Client: The target is a bacterial DUF1320 domain-containing protein: MYLTPEELKSHMYAHIVEEITEGDEQIVLQAIEAAVEEVRSYLRPRYDTDRIFAAEGSERNALVLENTKIVTVWNLIKLSNVETIYEIWKERYDRVIKYLEGVAAGTRTPSLPLLTDEKGEVRIKMRCGSNPKFRHSF

The starting design is a nanobody: EVQLVESGGGLVQPGRSLTLSCAASGSGFEYAVMGWYRQAPGKQRELVAAIFEGDTYYADSVKGRFTISRDNAKNSIYLQMNSLRPEDTALYYCARASLRIGRSYYWGQGTQVTVSS

Modelled complex:
């Protein structure tokens, strides 16, 4: 799996995770699965998400990993119904989503494996930040 | 056991400043999610500011005027309230969140802030 419950508990997020879930690993696993799929959905138009999320250990892109952690914790916080941590974490979550929207639109171009076709050639999806210039130039 | 004691409320003129303090007891203060709520007569209690480690949140109505801070050595949080307005008049509560499902906040008894000429 791309992100493990142990990795969430080894850093500054551990206190949130343990307090909300009370050690129920199934709740954590479900939150992780949902977070991975949400992040994947923003990357899928331009990037090879199968390669990105198959990476392990140090081969994982650091920003994708951190953003996935933030979204995972957001999913757990929504279960707690606690306004203070909700409002604090919502700002973190919103920054992640704004970044990912930019990636999906092509206005941000992280160093990630590009989506390729069956011949191994790069496929560029239609979701860049503006209309392709060549459509309007000709 | 968690106990919260607010202080620093009072009567002030519009445009002036006031600092609220909340002293907390109980273990785990440095990892606690802390906040300030306020309740004006006839209104629902509303979140004013929150702090978790170094991260903060402010309600739009106080953003830029109020600053929450924490001092782990004194087990305390503070609310610096600048440019006070009559609309800030309320009973101010210190709160510590319990994140367990089915639990809620630990509350202080509140400290009154009145902004009037």
């Amino acid at each position: 799996m791309y992100l493990t419950p142990e990795e969430l508990k080894s850093h500054m997020y551990a206190h949130i995770v343990e307090e909300i879930t009370e050690g129920d690993e199934q709740i954590v696993l479900q939150a992780i699965e949902a977070a991975v799929e949400e992040v994947r959905s923003y990357l899928r138009p331009r990037y090879d998400t199968d390669r990105i999320f198959a990476a392990e250990g140090s081969e994982r892109n650091a920003l994708v990993l951190e953003n996935t952690k933030i979204v995972t914790v957001w999913n757990l916080i929504k279960l707690s119904n606690v306004e203070t941590i909700y409002e604090i974490w919502k700002e973190r979550y919103d920054r992640v989503i704004k970044y990912l929207e930019g990636v999906a639109a092509g206005t941000r171009t992280p160093s990630l494996p590009l989506l390729t076709d069956e011949k191994g050639e790069v496929r560029i999806k239609m979701r860049c930040g503006s209309n392709p210039k060549f459509r309007h130039s000709f | 056991e968690v106990q919260l004691v607010e202080s620093g409320g009072g009567l002030v003129q519009p445009g002036r400043s006031l600092t609220l303090s909340c002293a907390a007891s109980g273990s785990g203060f440095e990892y606690a999610v802390m906040g300030w709520y306020r309740q004006a007569p006839g209104k629902q209690r509303e979140l004013v500011a929150a702090i978790f480690e170094g991260d903060t949140y402010y309600a739009d109505s106080v953003k830029g005027r109020f600053t929450i801070s924490r001092d782990n050595a004194k087990n305390s949080i503070y609310l610096q309230m600048n440019s006070l307005r009559p609309e800030d008049t309320a009973l101010y509560y210190c709160a510590r969140a319990s994140l367990r499902i089915g639990r809620s906040y630990y509350w202080g008894q509140g400290t009154q802030v009145t902004v009037s000429s």

How does it sit on the target?

Consultant: All structures and outcomes here come from computational predictions of the interface, not from measurements. Numbering runs sequentially along each chain, without an antibody scheme.

The nanobody covers a largely helical surface. Its Val33, Leu47, Ala50 and Tyr57 gather around target Thr84, Ile85, Glu87 and Ile88, while its Phe52 and Leu99 both reach target Ile16 and Ile85. Binder Tyr105 lies against target Val82 and Thr84, and binder Tyr31 against target His15. Binder Tyr37 hydrogen-bonds to target Glu83, and binder Asp55 forms a salt bridge with target Arg92. This is our first parent, the design to beat.

Client: Should I prioritize isoleucine 101 to phenylalanine when choosing which binders to make?

Consultant: No, predicted binding falls. Ile101 in CDR3 only grazes target Ile20 and Leu79, and with phenylalanine the binder cannot be placed reliably. Such light contacts leave the cause unclear.

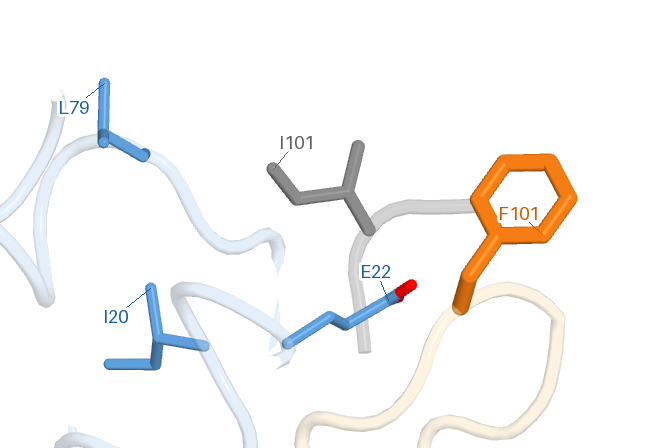
Isoleucine 101 (gray) to phenylalanine (orange), with target Ile20, Glu22 and Leu79 in blue. In every panel, a dashed line is a polar contact in that particular model; only those that persist from model to model count as bonds in the text.

Client: Consider tyrosine 105 to tryptophan. Does it raise, lower or preserve binding?

Consultant: It lowers predicted binding sharply. Tyr105 in CDR3 rests on target Val82 and Thr84 and hydrogen-bonds to the backbone of Glu83 and Thr84. Tryptophan gives no dependable pose, perhaps because it is larger and lacks the hydroxyl.

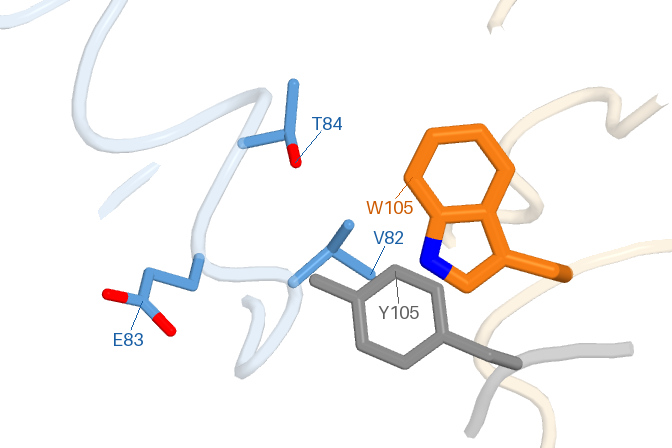
Tyrosine 105 to tryptophan, beside target Val82, Glu83 and Thr84.

Client: Say we change tyrosine 105 to arginine. Gain, loss or no real change?

Consultant: A large predicted loss, with the binder's placement uncertain. Arginine can donate hydrogen bonds, but its flexible, charged chain probably cannot reproduce the ring's fit against target Val82 and Thr84.

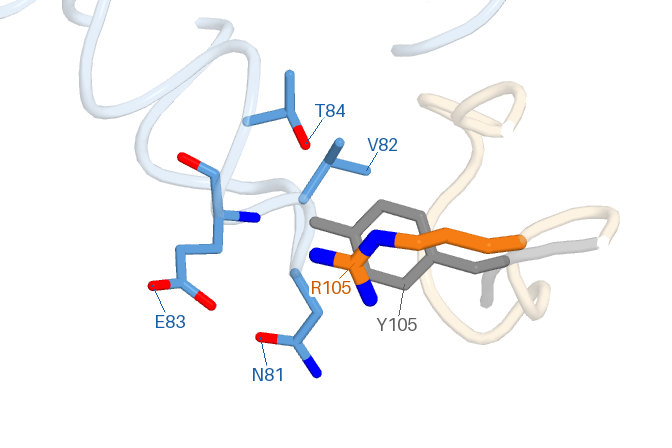
Tyrosine 105 to arginine, with target Asn81 through Thr84.

Client: Does combining threonine 56 to asparagine, alanine 97 to valine and leucine 99 to serine weaken or strengthen binding?

Consultant: It greatly weakens modelled binding, and no convincing complex emerges. In the parent, Thr56 in CDR2 and Ala97 in CDR3 hardly reach the target. Binder Leu99, however, nestles among target Ile16, Ile20, Val82 and Ile85, and its backbone bonds to Glu19. Taking leucine from that hydrophobic patch is a likely cause, though the three effects cannot be separated.

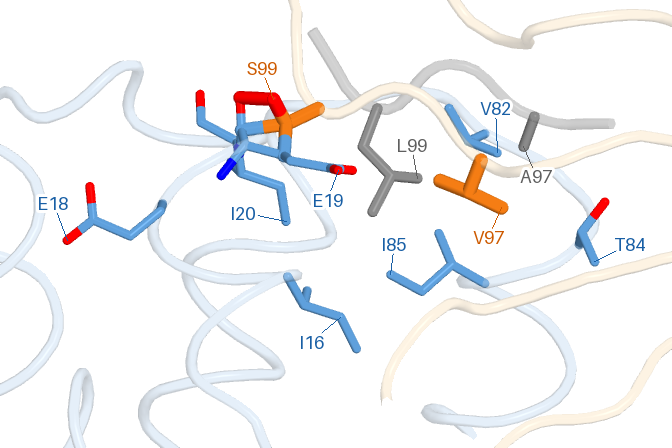
Leucine 99 to serine and alanine 97 to valine, with target residues including Ile16, Glu19, Val82 and Ile85.

Client: Is serine 98 to arginine worth prioritizing?

Consultant: Yes, predicted binding rises, and this becomes the parent. Both residues at this CDR3 position only brush target Glu19 and Val82, and binder Leu47 loses its contact with target Glu87, so the contacts don't explain the gain. A positive charge near the acidic Glu19 may help.

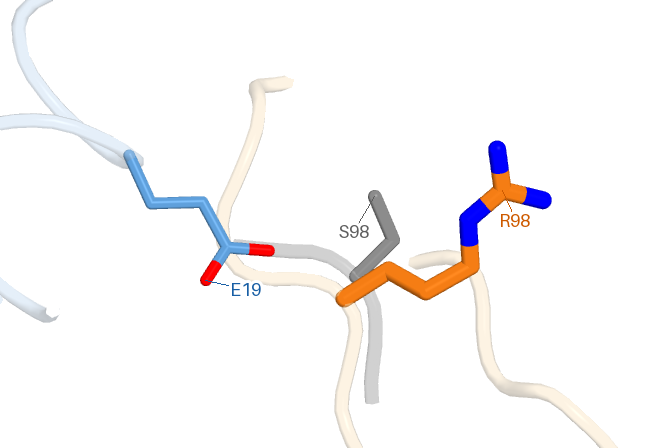
Serine 98 to arginine, near target Glu19.

Client: Take tyrosine 105 to leucine. Is binding raised, lowered or preserved?

Consultant: Greatly lowered in the prediction, with no trustworthy pose. Leucine is hydrophobic, but its side chain cannot bond to the target backbone at Glu83 and Thr84, suggesting that hydrophobicity alone is insufficient here.

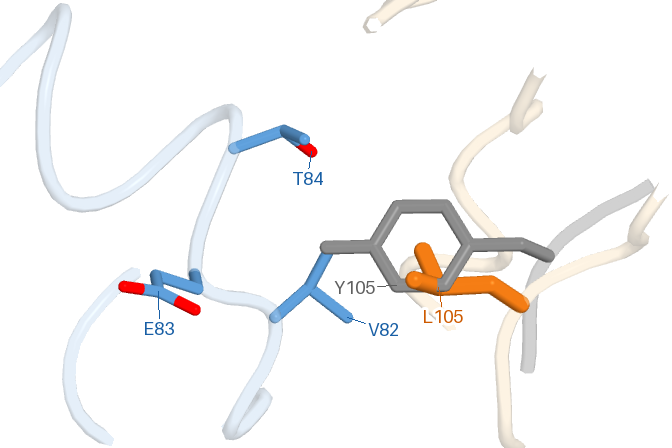
Tyrosine 105 to leucine, with target Val82, Glu83 and Thr84.

Client: Suppose we combine tyrosine 31 to phenylalanine, phenylalanine 52 to tyrosine and arginine 100 to serine. Gain, loss or no real change?

Consultant: A predicted gain, and all three join the parent. In CDR2, Tyr52 keeps phenylalanine's contacts with target Ile16, Ile85 and Ile88, gives up Trp89, and adds a hydrogen bond to the backbone of Met12. Position 31 in CDR1 still meets target His15, and position 100 in CDR3 still meets target Glu22. The new hydrogen bond is a plausible explanation, but this design doesn't isolate it.

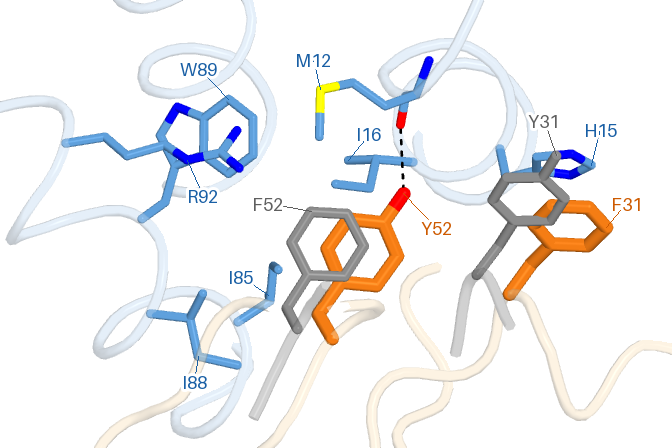
Phenylalanine 52 to tyrosine and tyrosine 31 to phenylalanine, with target residues including Met12, His15, Ile16 and Ile85.

Client: Does aspartate 55 to lysine weaken or strengthen binding?

Consultant: It weakens computed binding severely, leaving the pose in doubt. Asp55 in CDR2 pairs with target Arg92, and lysine presumably turns that attraction into repulsion.

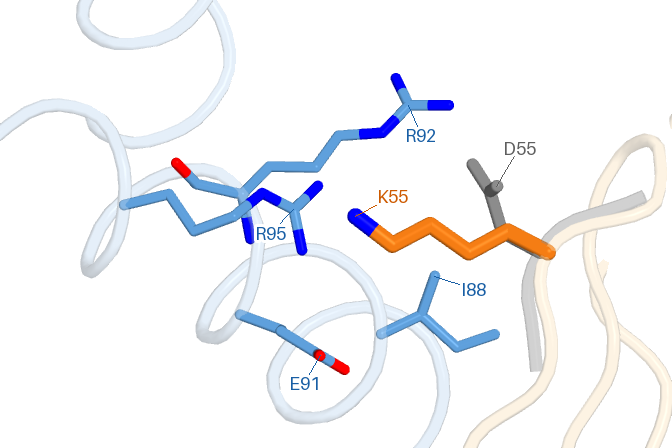
Aspartate 55 to lysine, overlaid on the parent's pose near target Ile88, Glu91, Arg92 and Arg95.

Client: Should I prioritize a design with isoleucine 51 to leucine, serine 100 to isoleucine and tyrosine 105 to threonine?

Consultant: No, binding is expected to fall. Position 51 in CDR2 skims target Ile88 either way. Binder Ile100 adds contact with target Glu19, as does binder Tyr37 with target Thr84. But the short Thr105 makes no lasting contact, losing tyrosine's packing and hydrogen bonds. That may outweigh the additions, though the substitutions come together.

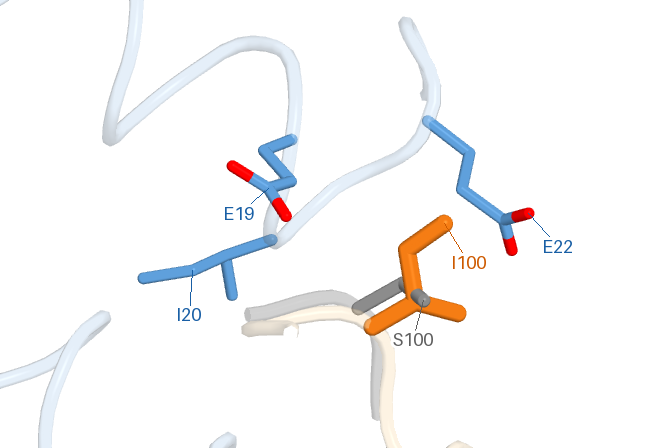
Serine 100 to isoleucine, with target Glu19, Ile20 and Glu22.

Client: Consider arginine 103 to glycine. Does binding rise, fall or hold?

Consultant: It is predicted to rise, making this the parent. Arg103 in CDR3 has no consistent partner, whereas Gly103 bonds backbone to backbone with target Ser80. The binder's backbone also gains bonds from Gly102 to target Leu79 and from Leu99 to target Ser80. Elsewhere, binder Tyr37 replaces Tyr105 against target Thr84, and binder Ser100 leaves target Glu22. Glycine's flexibility probably lets the loop settle along the target's backbone.

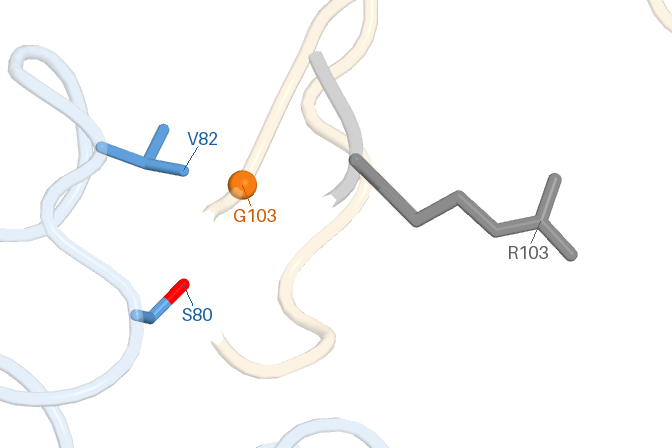
Arginine 103 to glycine, beside target Ser80 and Val82.

Client: Say we introduce valine 33 to tyrosine. Gain, loss or neither?

Consultant: A large computed loss. Val33 in CDR1 sits against target Thr84 and Ile85. Tyrosine reaches target Ile16, Ile85, Ile88 and Trp89, hydrogen-bonding to the last. However, binder Tyr52 loses target Met12 and Ile16, and binder Tyr37 loses target Thr84. The bigger ring seems to gain contacts at its neighbors' expense.

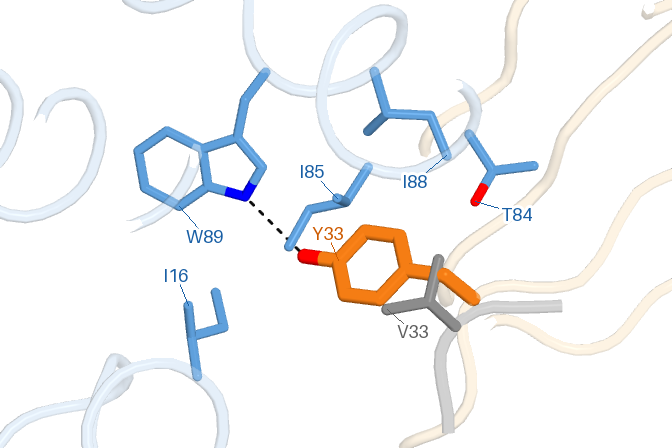
Valine 33 to tyrosine, among target Ile16, Thr84, Ile85, Ile88 and Trp89.

Client: Would glycine 102 to isoleucine weaken or strengthen binding?

Consultant: It weakens predicted binding. Ile102 only grazes target Asn81. The CDR3 backbone bonds to target Leu79 and Ser80 disappear, along with binder Ile101's contact with Leu79. A branched residue may be unable to adopt the shape glycine allows.

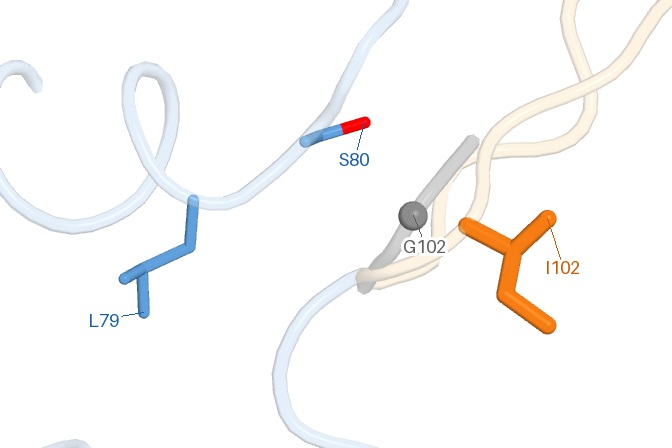
Glycine 102 to isoleucine, beside target Leu79 and Ser80.

Client: Does phenylalanine 31 back to tyrosine deserve priority?

Consultant: Not particularly; predicted binding is about the same, and the parent keeps phenylalanine. Either ring lies against target His15, so the hydroxyl appears unimportant. This suggests the earlier combined gain owes more to binder position 52 or 100.

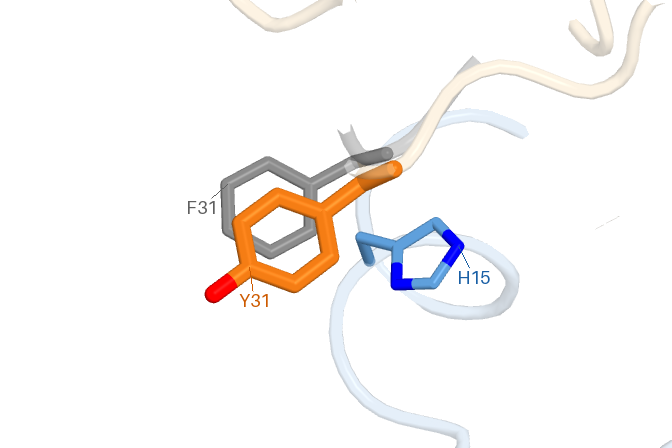
Phenylalanine 31 to tyrosine, next to target His15.

Client: Consider leucine 99 to tyrosine. Does it raise, lower or preserve binding?

Consultant: It lowers modelled binding steeply, with no reliable placement. Binder Leu99 fits among target Ile16, Glu19, Val82 and Ile85 while its backbone bonds to Glu19 and Ser80. A long, rigid side chain with a polar tip probably fits that space poorly.

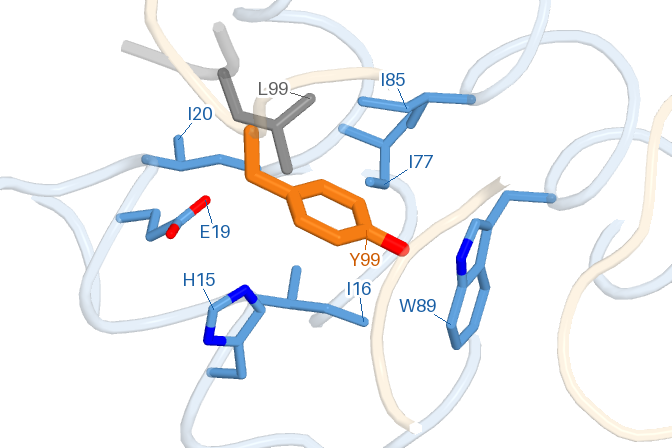
Leucine 99 to tyrosine, with target residues including Ile16, Glu19, Ile20 and Ile85.

Client: Suppose we change glycine 35 to lysine. Gain, loss or no real change?

Consultant: A large predicted loss, and the pose becomes uncertain. Gly35, at the end of CDR1, lies just within reach of target Thr84. There may be no room there for a long, charged side chain.

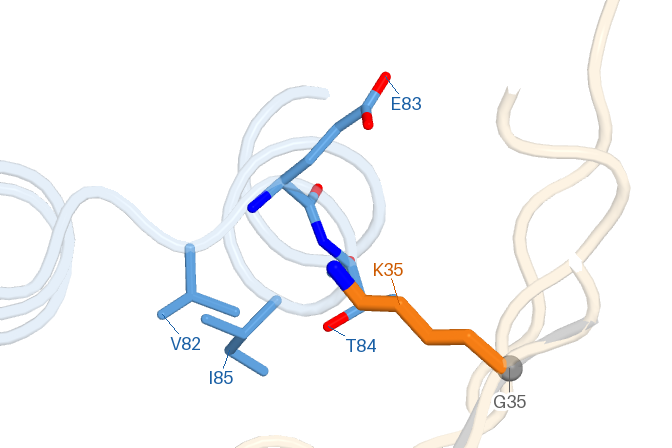
Glycine 35 to lysine, overlaid on the parent's pose near target Val82 through Ile85.

Client: Does valine 33 to tryptophan weaken or strengthen binding?

Consultant: It greatly weakens expected binding. Tryptophan keeps valine's contacts with target Thr84 and Ile85, and binder Phe31 and Tyr52 even gain contacts. But framework residues Tyr37 and Leu47 lose their hold on target Glu83, and Tyr37 also leaves target Thr84. As with tyrosine, bulk here appears to disturb the surrounding interface.

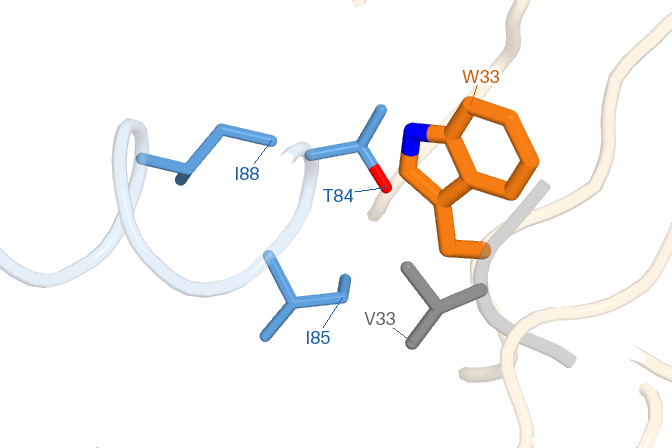
Valine 33 to tryptophan, with target Thr84, Ile85 and Ile88.

Client: Should I prioritize glutamate 53 to tryptophan?

Consultant: There is no particular reason to; computed binding is essentially unchanged, so the parent stays. Glu53 in CDR2 brushes target Met12, while tryptophan rests on target His11, a contact that apparently brings little net benefit.

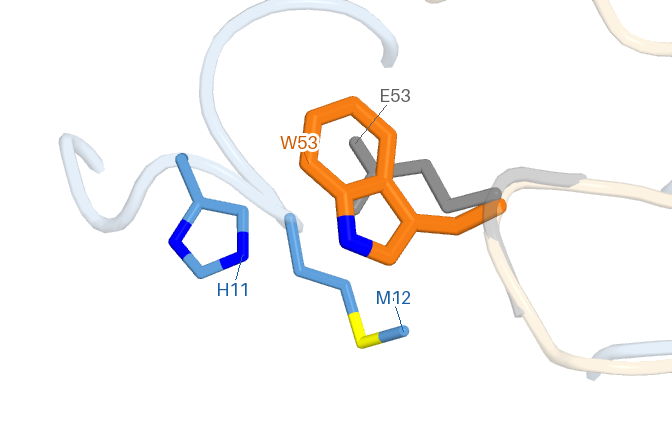
Glutamate 53 to tryptophan, near target His11 and Met12.

Client: Which design ranks highest overall?

Consultant: The one carrying tyrosine 31 to phenylalanine, phenylalanine 52 to tyrosine, serine 98 to arginine, arginine 100 to serine and arginine 103 to glycine. It is predicted to bind far better than the start, with a confidently modelled interface.

Its sequence is: EVQLVESGGGLVQPGRSLTLSCAASGSGFEFAVMGWYRQAPGKQRELVAAIYEGDTYYADSVKGRFTISRDNAKNSIYLQMNSLRPEDTALYYCARARLSIGGSYYWGQGTQVTVSS

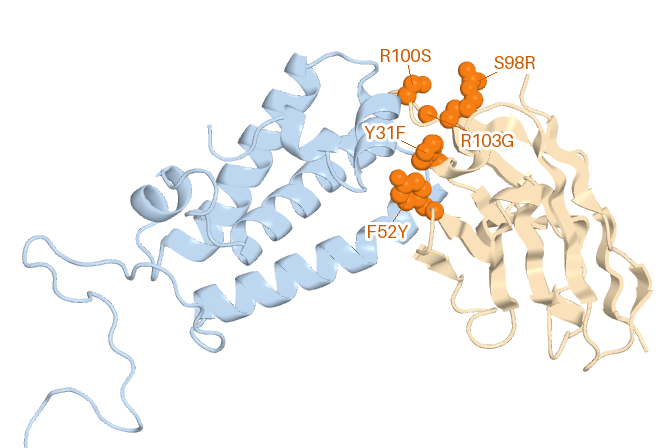
The final complex, with the target pale blue, the binder pale orange and side chains that differ from the start as orange spheres.

Client: What does this target want from a binder?

Consultant: The predictions favor a close fit to the hydrophobic patch around target Ile16, Val82 and Ile85, using leucine at binder position 99 and a compact valine at 33. Around it, they favor polar anchors: binder Tyr105 bonding to target Glu83's backbone and binder Asp55 pairing with target Arg92. Binder Tyr37 and Tyr52 also supply hydrogen bonds, though their individual worth is untested. In CDR3, arginine is preferred to serine at 98, and glycines at 102 and 103 seem to let the backbone pair with target Leu79 and Ser80. Binder position 31 accepts phenylalanine or tyrosine, and 53 accepts glutamate or tryptophan.

The predictions argue against large aromatics at binder positions 33, 99 and 101, lysine at 35 or 55, isoleucine at 102, and replacing Tyr105. They also warn against adding contacts at the cost of those already holding the interface together.